Client: What are we starting with, and how does it sit?

Consultant: The target is a DUF6451 domain-containing protein from Schistosoma margrebowiei, and the design is a 90-residue minibinder.

Target: MENVESFTYLGSIIDEQGGSDADVKARIGKASTAFLQLKNIWNSKQLSTNIKVRIFNTNVKAVLLYRAETWRTTTTTIKKVQVFINSCLRKILNIHWPDTISNSLLWERTNQLPAEEEIRKRR

Starting binder: DLEAALERIDEPMREAERNPGGITELLAAFVNLYARHRGGSKQLKSLLTATLETFREVFEDDDDDDDDDDEARYRRRLKRRAERLAERAQ

The two are predicted to dock like this:
Amino acid sequence: MENVESFTYLGSIIDEQGGSDADVKARIGKASTAFLQLKNIWNSKQLSTNIKVRIFNTNVKAVLLYRAETWRTTTTTIKKVQVFINSCLRKILNIHWPDTISNSLLWERTNQLPAEEEIRKRR
Amino acid sequence: DLEAALERIDEPMREAERNPGGITELLAAFVNLYARHRGGSKQLKSLLTATLETFREVFEDDDDDDDDDDEARYRRRLKRRAERLAERAQ
């Protein structure tokens, strides 16, 4: 029991590197700041949606998913990341109620993979 | 035309999407693009600034980096040039 408790305690620390809500929340915060800094890009009528999505991938999603291959993510953590990405993509596409679309269609239109797959392929 | 100018950096953008280390080449591309289009584009300035912040985030984990080889020196020089342009560019 004692070795299991000690290993579990240490393993919990290691797993928090990959699955810690605090680490993921910090990344979401930094990515959110980056997204807001680029508001004049998202609001531009000169830039195509394709270009906006690519800027999102390089300047927002890169911050969000930096070193995500070291994460031990849970389903809840992946969902939080996915919710943030979807929110940004809908703003880029200028999609507002009542003109909602499914997540599958959103990803198809923006050439995005589900967040779980994005994280998995980084490993 | 802004979109045409951004199309010119397609390859650095693809590299940065695939590999976060590619942000260095993207920052270099934005530095060069902004310098060439000194018409005062606020969008290019915003892109340069945001890319610089992303660059800082990607290399934040290496702030105690003892790897003072040519790439590290290049990154520091590029960062300094980008900071100068973002502050005083026209």
């Amino acid at each position: 029991m004692e070795n299991v408790e000690s290993f579990t305690y240490l393993g919990s620390i290691i797993d928090e590197q990959g699955g810690s809500d605090a680490d993921v929340k910090a990344r979401i915060g930094k990515a959110s700041t980056a997204f807001l800094q680029l508001k004049n890009i998202w609001n531009s009528k000169q830039l195509s949606t394709n270009i906006k999505v690519r800027i999102f991938n390089t300047n927002v999603k890169a911050v969000l998913l930096y070193r995500a291959e070291t994460w031990r993510t849970t389903t809840t953590t992946i969902k939080k990341v996915q919710v943030f990405i979807n929110s940004c993509l809908r703003k880029i596409l200028n999609i507002h109620w009542p003109d909602t679309i499914s997540n599958s269609l959103l990803w198809e239109r923006t050439n995005q993979l589900p967040a779980e797959e994005e994280i998995r392929k980084r490993r | 035309d802004l979109e045409a100018a951004l199309e010119r950096i397609d390859e650095p953008m693809r590299e940065a999407e695939r590999n976060p280390g590619g942000i260095t080449e993207l920052l270099a591309a934005f530095v060069n693009l902004y310098a060439r289009h000194r018409g005062g584009s606020k969008q290019l300035k915003s892109l340069l600034t945001a890319t610089l912040e992303t660059f800082r985030e990607v290399f934040e984990d290496d702030d105690d980096d003892d790897d003072d080889d040519d790439e590290a020196r290049y990154r520091r020089r590029l960062k300094r040039r980008a900071e100068r342009l973002a502050e005083r560019a026209q």

All structures and effects on binding here are computed rather than measured. The binder's first helix lies along target L47, S48, I51 and R54. Its second touches target T58 and Y66, while its third runs from target N40 and I41 past N59 to K30 and Y66. Each round is compared with the reference, the best design so far.

Client: The first round is M13L. Binder M13 packs against target R54, I55 and T58. What happens?

Consultant: The mutation is predicted to diminish binding. Leucine keeps only the R54 contact, probably because its shorter, branched side chain cannot stretch across the patch as flexible methionine does.

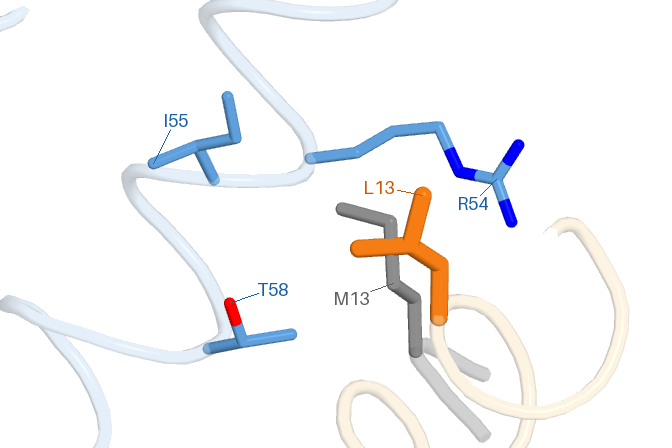
M13L beside target R54, I55 and T58, with the old side chain gray, the new one orange and target residues blue. Throughout, dashed lines are the polar contacts of just the one model drawn; only those that persist from model to model count as bonds in the text.

Client: What about D61E, where the binder's aspartate has no stable contact with the target?

Consultant: The ranking is essentially unchanged. Glutamate keeps the charge, and its extra length finds no partner.

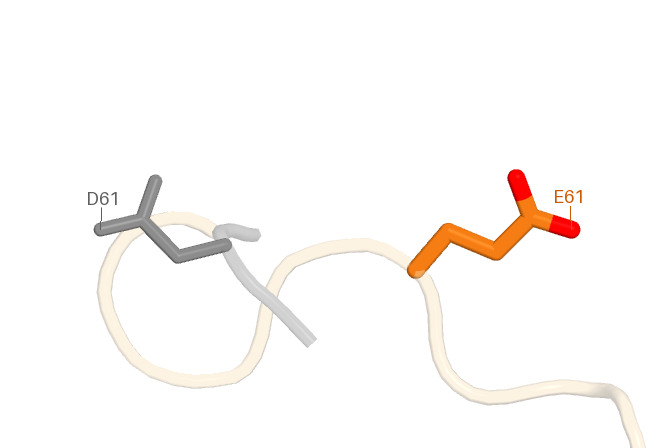
D61E, with the old binder overlaid on the new pose and no target residue close enough to show.

Client: Binder E3 hydrogen-bonds to target S48, including its backbone, and rests against I51. How does E3V fare?

Consultant: It ranks lower. Valine only grazes target Q46, L47 and I51. Its side chain cannot form hydrogen bonds, so losing those to S48 is the likely cost.

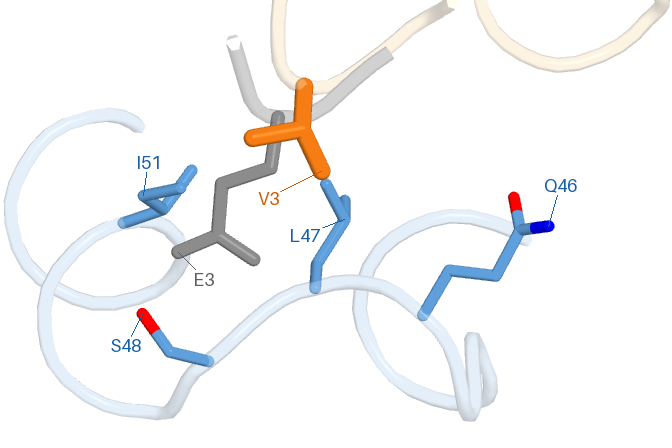
E3V with target Q46, L47, S48 and I51.

Client: S46P replaces a third-helix serine that hydrogen-bonds to target N40. What does that do?

Consultant: It brings a predicted loss. Proline packs on target L38, and binder L6 and A50 gain contacts with target I51 and N59. However, the serine's bond goes, as does the one from binder Q43 to the target N40 backbone. Proline lacks a hydroxyl and may also strain the helix.

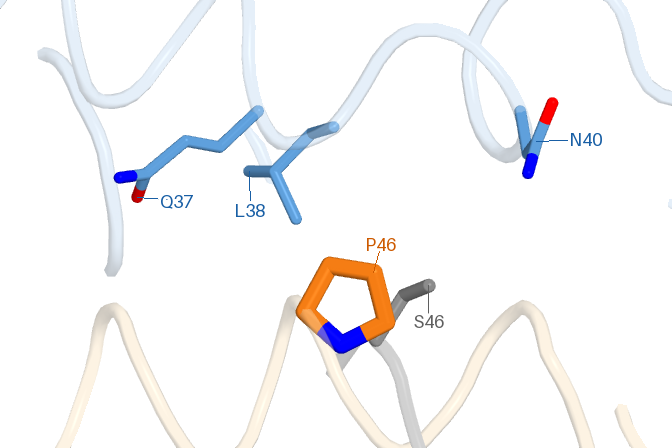
S46P with target Q37, L38 and N40.

Client: And Q43D? Binder Q43 packs on target N40 and I41, and hydrogen-bonds to S44 and the N40 backbone.

Consultant: That is predicted to diminish binding. Aspartate retains only the I41 contact, and binder S46 loses its bond to target N40 too. The shorter side chain may disturb this polar cluster.

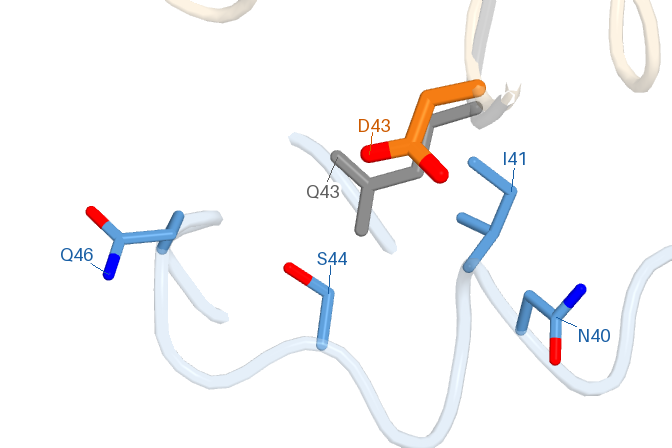
Q43D with target N40, I41, S44 and Q46.

Client: E25G changes a second-helix glutamate that has no lasting target contact. Does it matter?

Consultant: It is predicted to boost binding, so E25G joins the reference. Glycine makes no steady contact either, so the contacts don't explain the result.

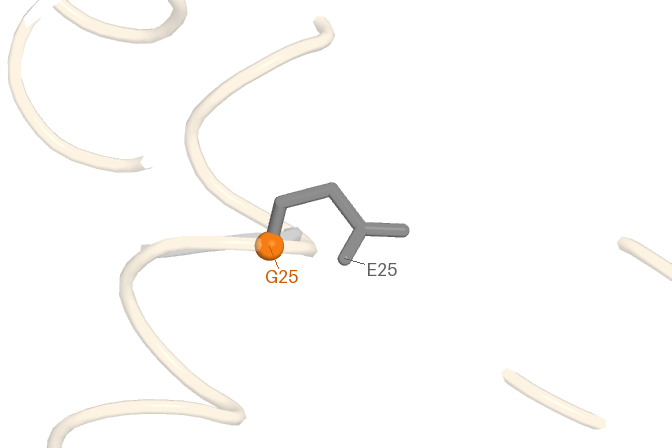
E25G, with no target residue near enough to draw.

Client: Binder V58 packs on target Y66 and hydrogen-bonds to it through the backbone. What does V58I give?

Consultant: About the same ranking, so valine stays. Isoleucine preserves both interactions, and its extra carbon seems to add little.

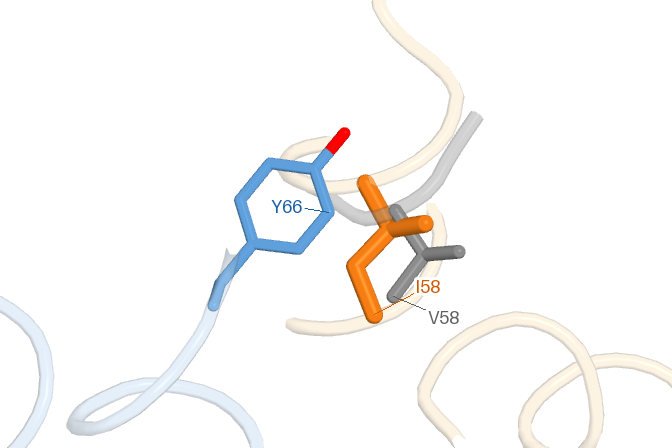
V58I beside target Y66.

Client: Next is E3Q. In the current reference, binder E3 touches target L47, S48 and I51 and hydrogen-bonds to S48.

Consultant: This is a predicted gain, and the reference now carries E25G/E3Q. Glutamine keeps the bonds to target S48 and packs on L47. Taken with the valine result, this suggests that the position needs a long, hydrogen-bonding side chain, and that a neutral one better suits the greasy surroundings.

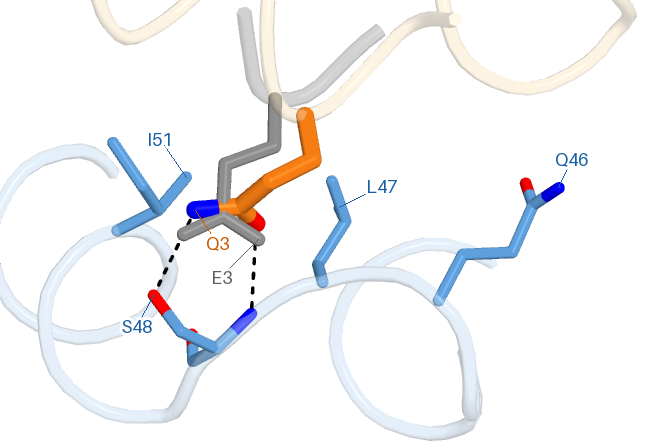
E3Q with target Q46, L47, S48 and I51.

Client: Binder T54 sits against target V63. How does T54I compare?

Consultant: It ranks higher, making the reference E25G/E3Q/T54I. Isoleucine contacts target N59 as well as V63, and binder E7 now meets target I51. Exchanging a hydroxyl for a larger hydrocarbon group probably fills the space beside V63 better.

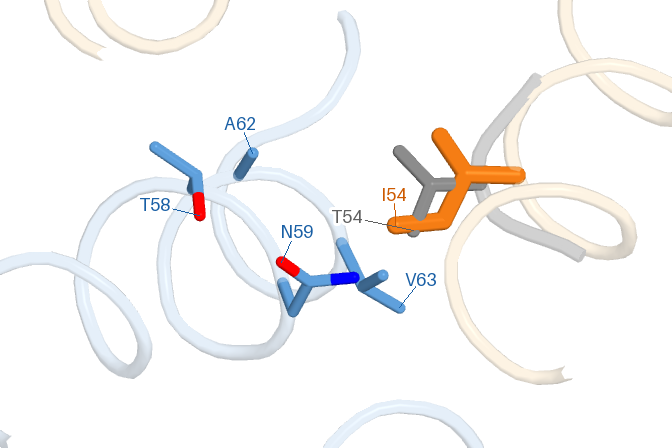
T54I with target T58, N59, A62 and V63.

Client: What about L26T, where the binder's leucine packs on target T58?

Consultant: The predicted loss is large. Threonine hardly reaches that residue, and the first helix rearranges its contacts. Binder D10 loses its backbone bond to target R54, and binder M13 leaves target I55. New contacts elsewhere, including a backbone bond from M13 to target T58, don't compensate. Leucine's bulk may support the neighbouring helix as well as cover the target.

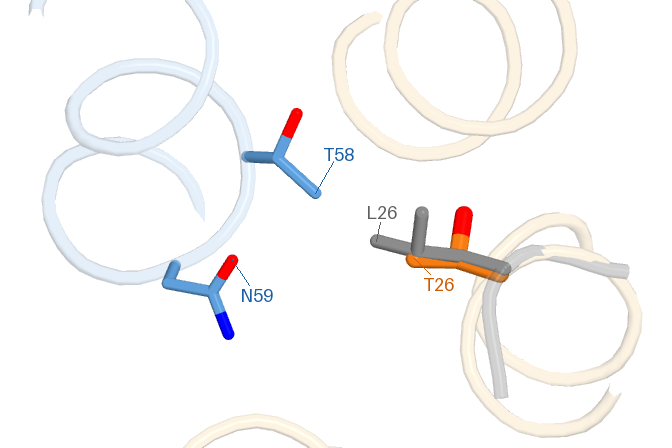
L26T with target T58 and N59.

Client: Binder E17 now rests against target N57. What follows from reversing its charge with E17R?

Consultant: The design ranks lower. Arginine still touches target N57 but puts a positive charge near target K61, which probably repels it. The bonds from binder D10's backbone to target R54 and from binder Q43 to the target N40 backbone also disappear.

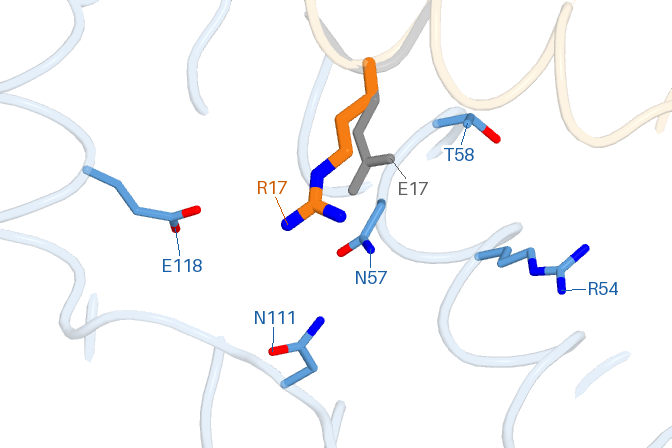
E17R with target R54, N57, T58, N111 and E118.

Client: T51M replaces the binder threonine that hydrogen-bonds to target N59. What is the result?

Consultant: It is predicted to diminish binding sharply. Methionine only brushes target T58 and N59. The lost hydroxyl is the likely cause, and a long side chain may also fit poorly here.

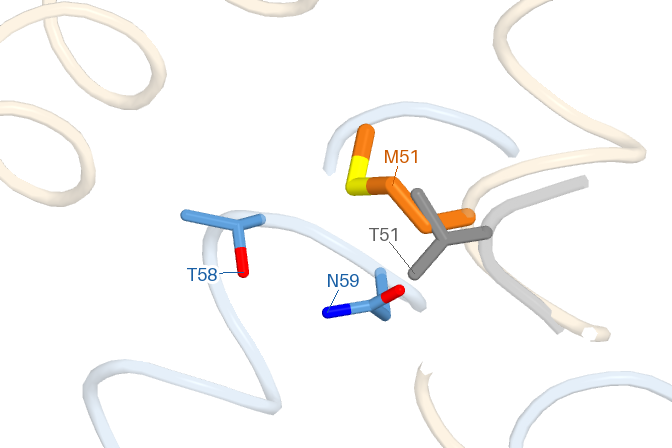
T51M with target T58 and N59.

Client: D61E comes up again, on the current reference, where binder D61 still has no steady partner. Any difference?

Consultant: The ranking holds about level. Glutamate again forms no lasting contact, so the choice between these acids seems unimportant.

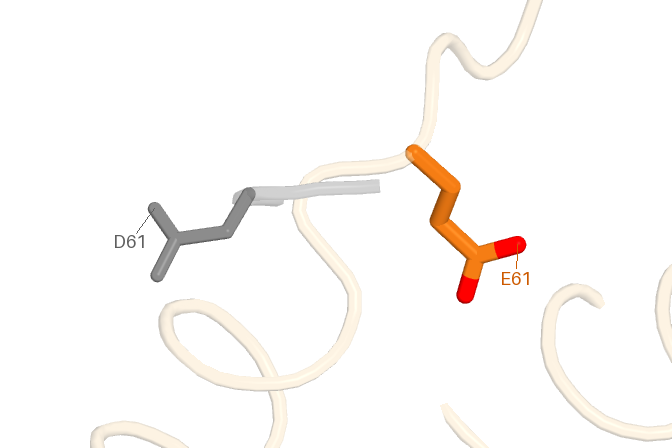
D61E, with the old binder superimposed on the new pose and no target residue within drawing range.

Client: Binder E57 now forms salt bridges with target R27 and K30 and packs on Y66. What does E57G do?

Consultant: It gives a predicted loss. Glycine makes only glancing contact with target L10 and Y66. Removing the side chain gives up both charge pairing and packing, which plausibly accounts for the drop.

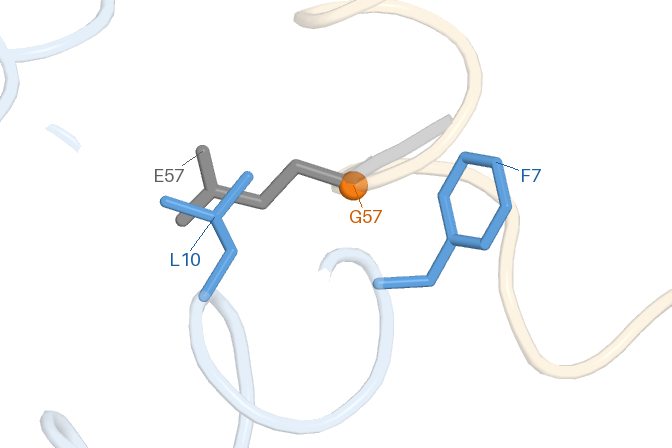
E57G near target F7 and L10, with the old binder overlaid on the new pose.

Client: And L47F? The binder's L47 nestles against target I41 and I55.

Consultant: That ranks lower. Phenylalanine keeps target I55 but trades I41 for N59. Binder R14 gains packing on target R54, while binder L26 leaves target T58, and the backbone bonds involving target R54 and N40 from binder D10 and Q43 go. The ring seems too bulky to fit without shifting its neighbours.

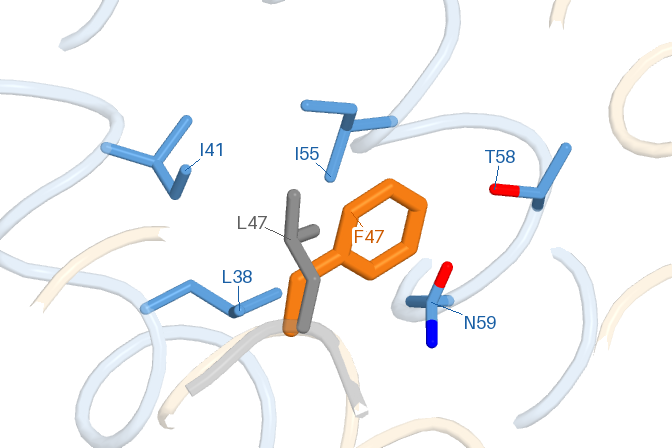
L47F with target L38, I41, I55, T58 and N59.

Client: E57D shortens the binder glutamate that meets target R27, K30 and Y66. How does it do?

Consultant: Binding is predicted to diminish. Both salt bridges survive, and binder L47 picks up target L38, but the Y66 packing is gone. Charge alone appears insufficient without glutamate's length.

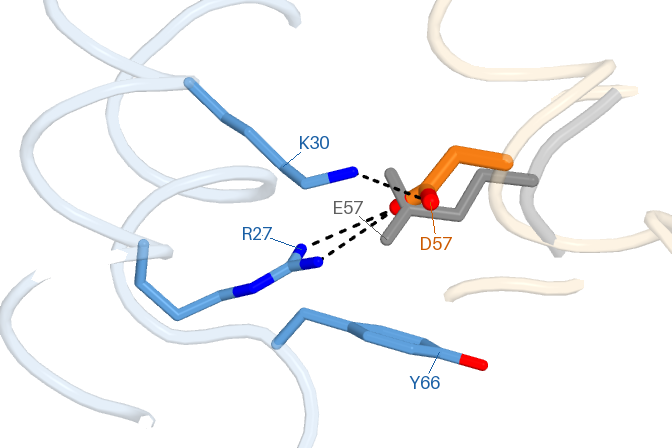
E57D with target R27, K30 and Y66.

Client: What about E57N, putting a neutral amide in place of that same glutamate?

Consultant: It is a predicted loss too. Asparagine holds no steady target contact, and binder D10 loses its backbone bond to target R54. All three replacements fit the idea that this site needs both reach and negative charge.

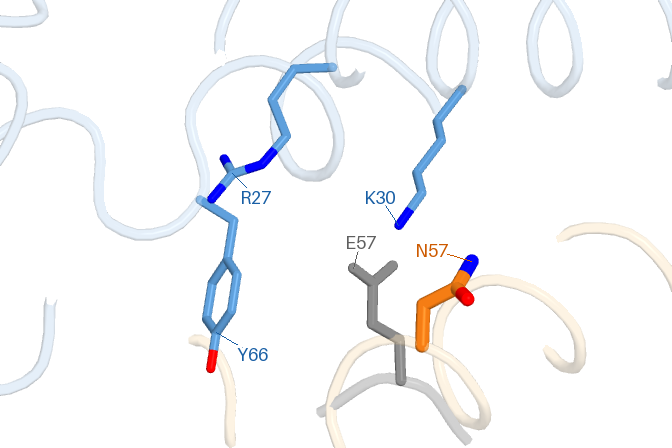
E57N with target R27, K30 and Y66.

Client: Binder Q43 currently packs on target N40 and I41 and bonds to the N40 backbone. How does Q43E compare?

Consultant: It ranks about the same, so glutamine stays. Glutamate keeps only the I41 contact, which suggests that the backbone bond is dispensable. Unlike aspartate, it leaves binder S46 bonded to target N40, so length may matter more than charge here.

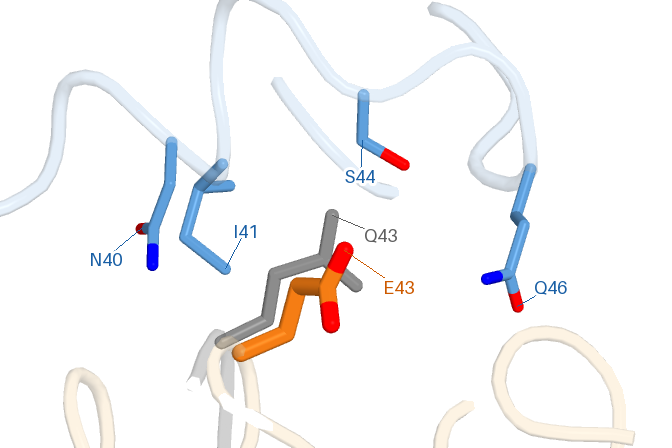
Q43E with target N40, I41, S44 and Q46.

Client: Binder L6 now packs against target L47 and I51. What happens with L6D?

Consultant: It ranks far lower. The complex has no reliable predicted arrangement, so its contacts can't be read. A likely reason is the cost of burying a charged aspartate against two hydrophobic side chains.

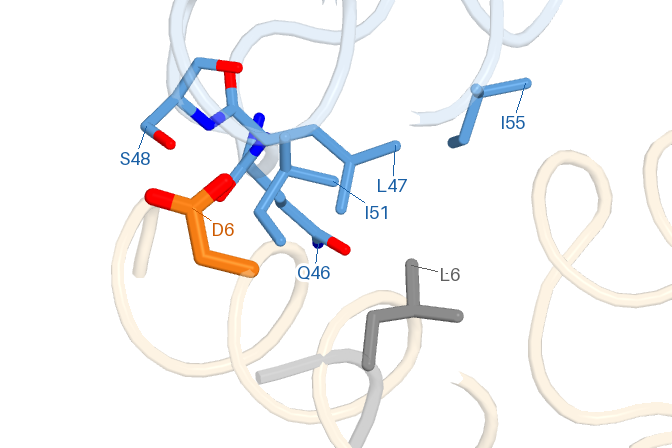
L6D near target Q46, L47, S48, I51 and I55, with the variant overlaid on the earlier design's pose.

Client: Which design comes out best overall?

Consultant: The one carrying E3Q/E25G/T54I. It ranks far higher than the start, and its interface is predicted with confidence.

Final binder: DLQAALERIDEPMREAERNPGGITGLLAAFVNLYARHRGGSKQLKSLLTATLEIFREVFEDDDDDDDDDDEARYRRRLKRRAERLAERAQ

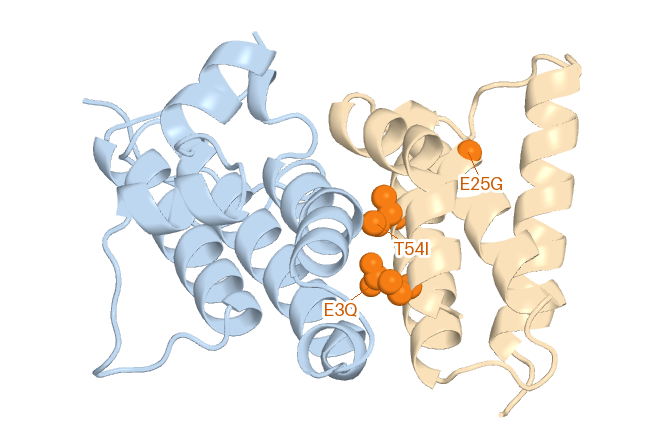
The final complex, with the target pale blue, the binder pale orange and side chains that differ from the start as orange spheres.

Client: So what does this target want from a binder?

Consultant: The predictions favor well-fitted hydrophobic side chains along its helices. That means binder L6 against target L47 and I51, binder M13 across target R54, I55 and T58, and binder L26 on target T58. On the third helix, binder L47 suits target I41 and I55, and binder I54 suits target V63.

Among polar contacts, they favor binder Q3 at target S48, binder S46 at target N40 and binder T51 at target N59, plus a long acid at binder 57 for target R27, K30 and Y66. Glycine is preferred to glutamate at binder 25, for unclear reasons. Binder positions 43, 58 and 61 tolerate the swaps to glutamate, isoleucine and glutamate, respectively.

The predictions argue most strongly against an acid at binder 6, a small polar residue at 26 and a long nonpolar one at 51. They also disfavor positive charge at binder 17, proline at 46, an aromatic ring at 47 and shorter side chains at 3, 13, 43 and 57.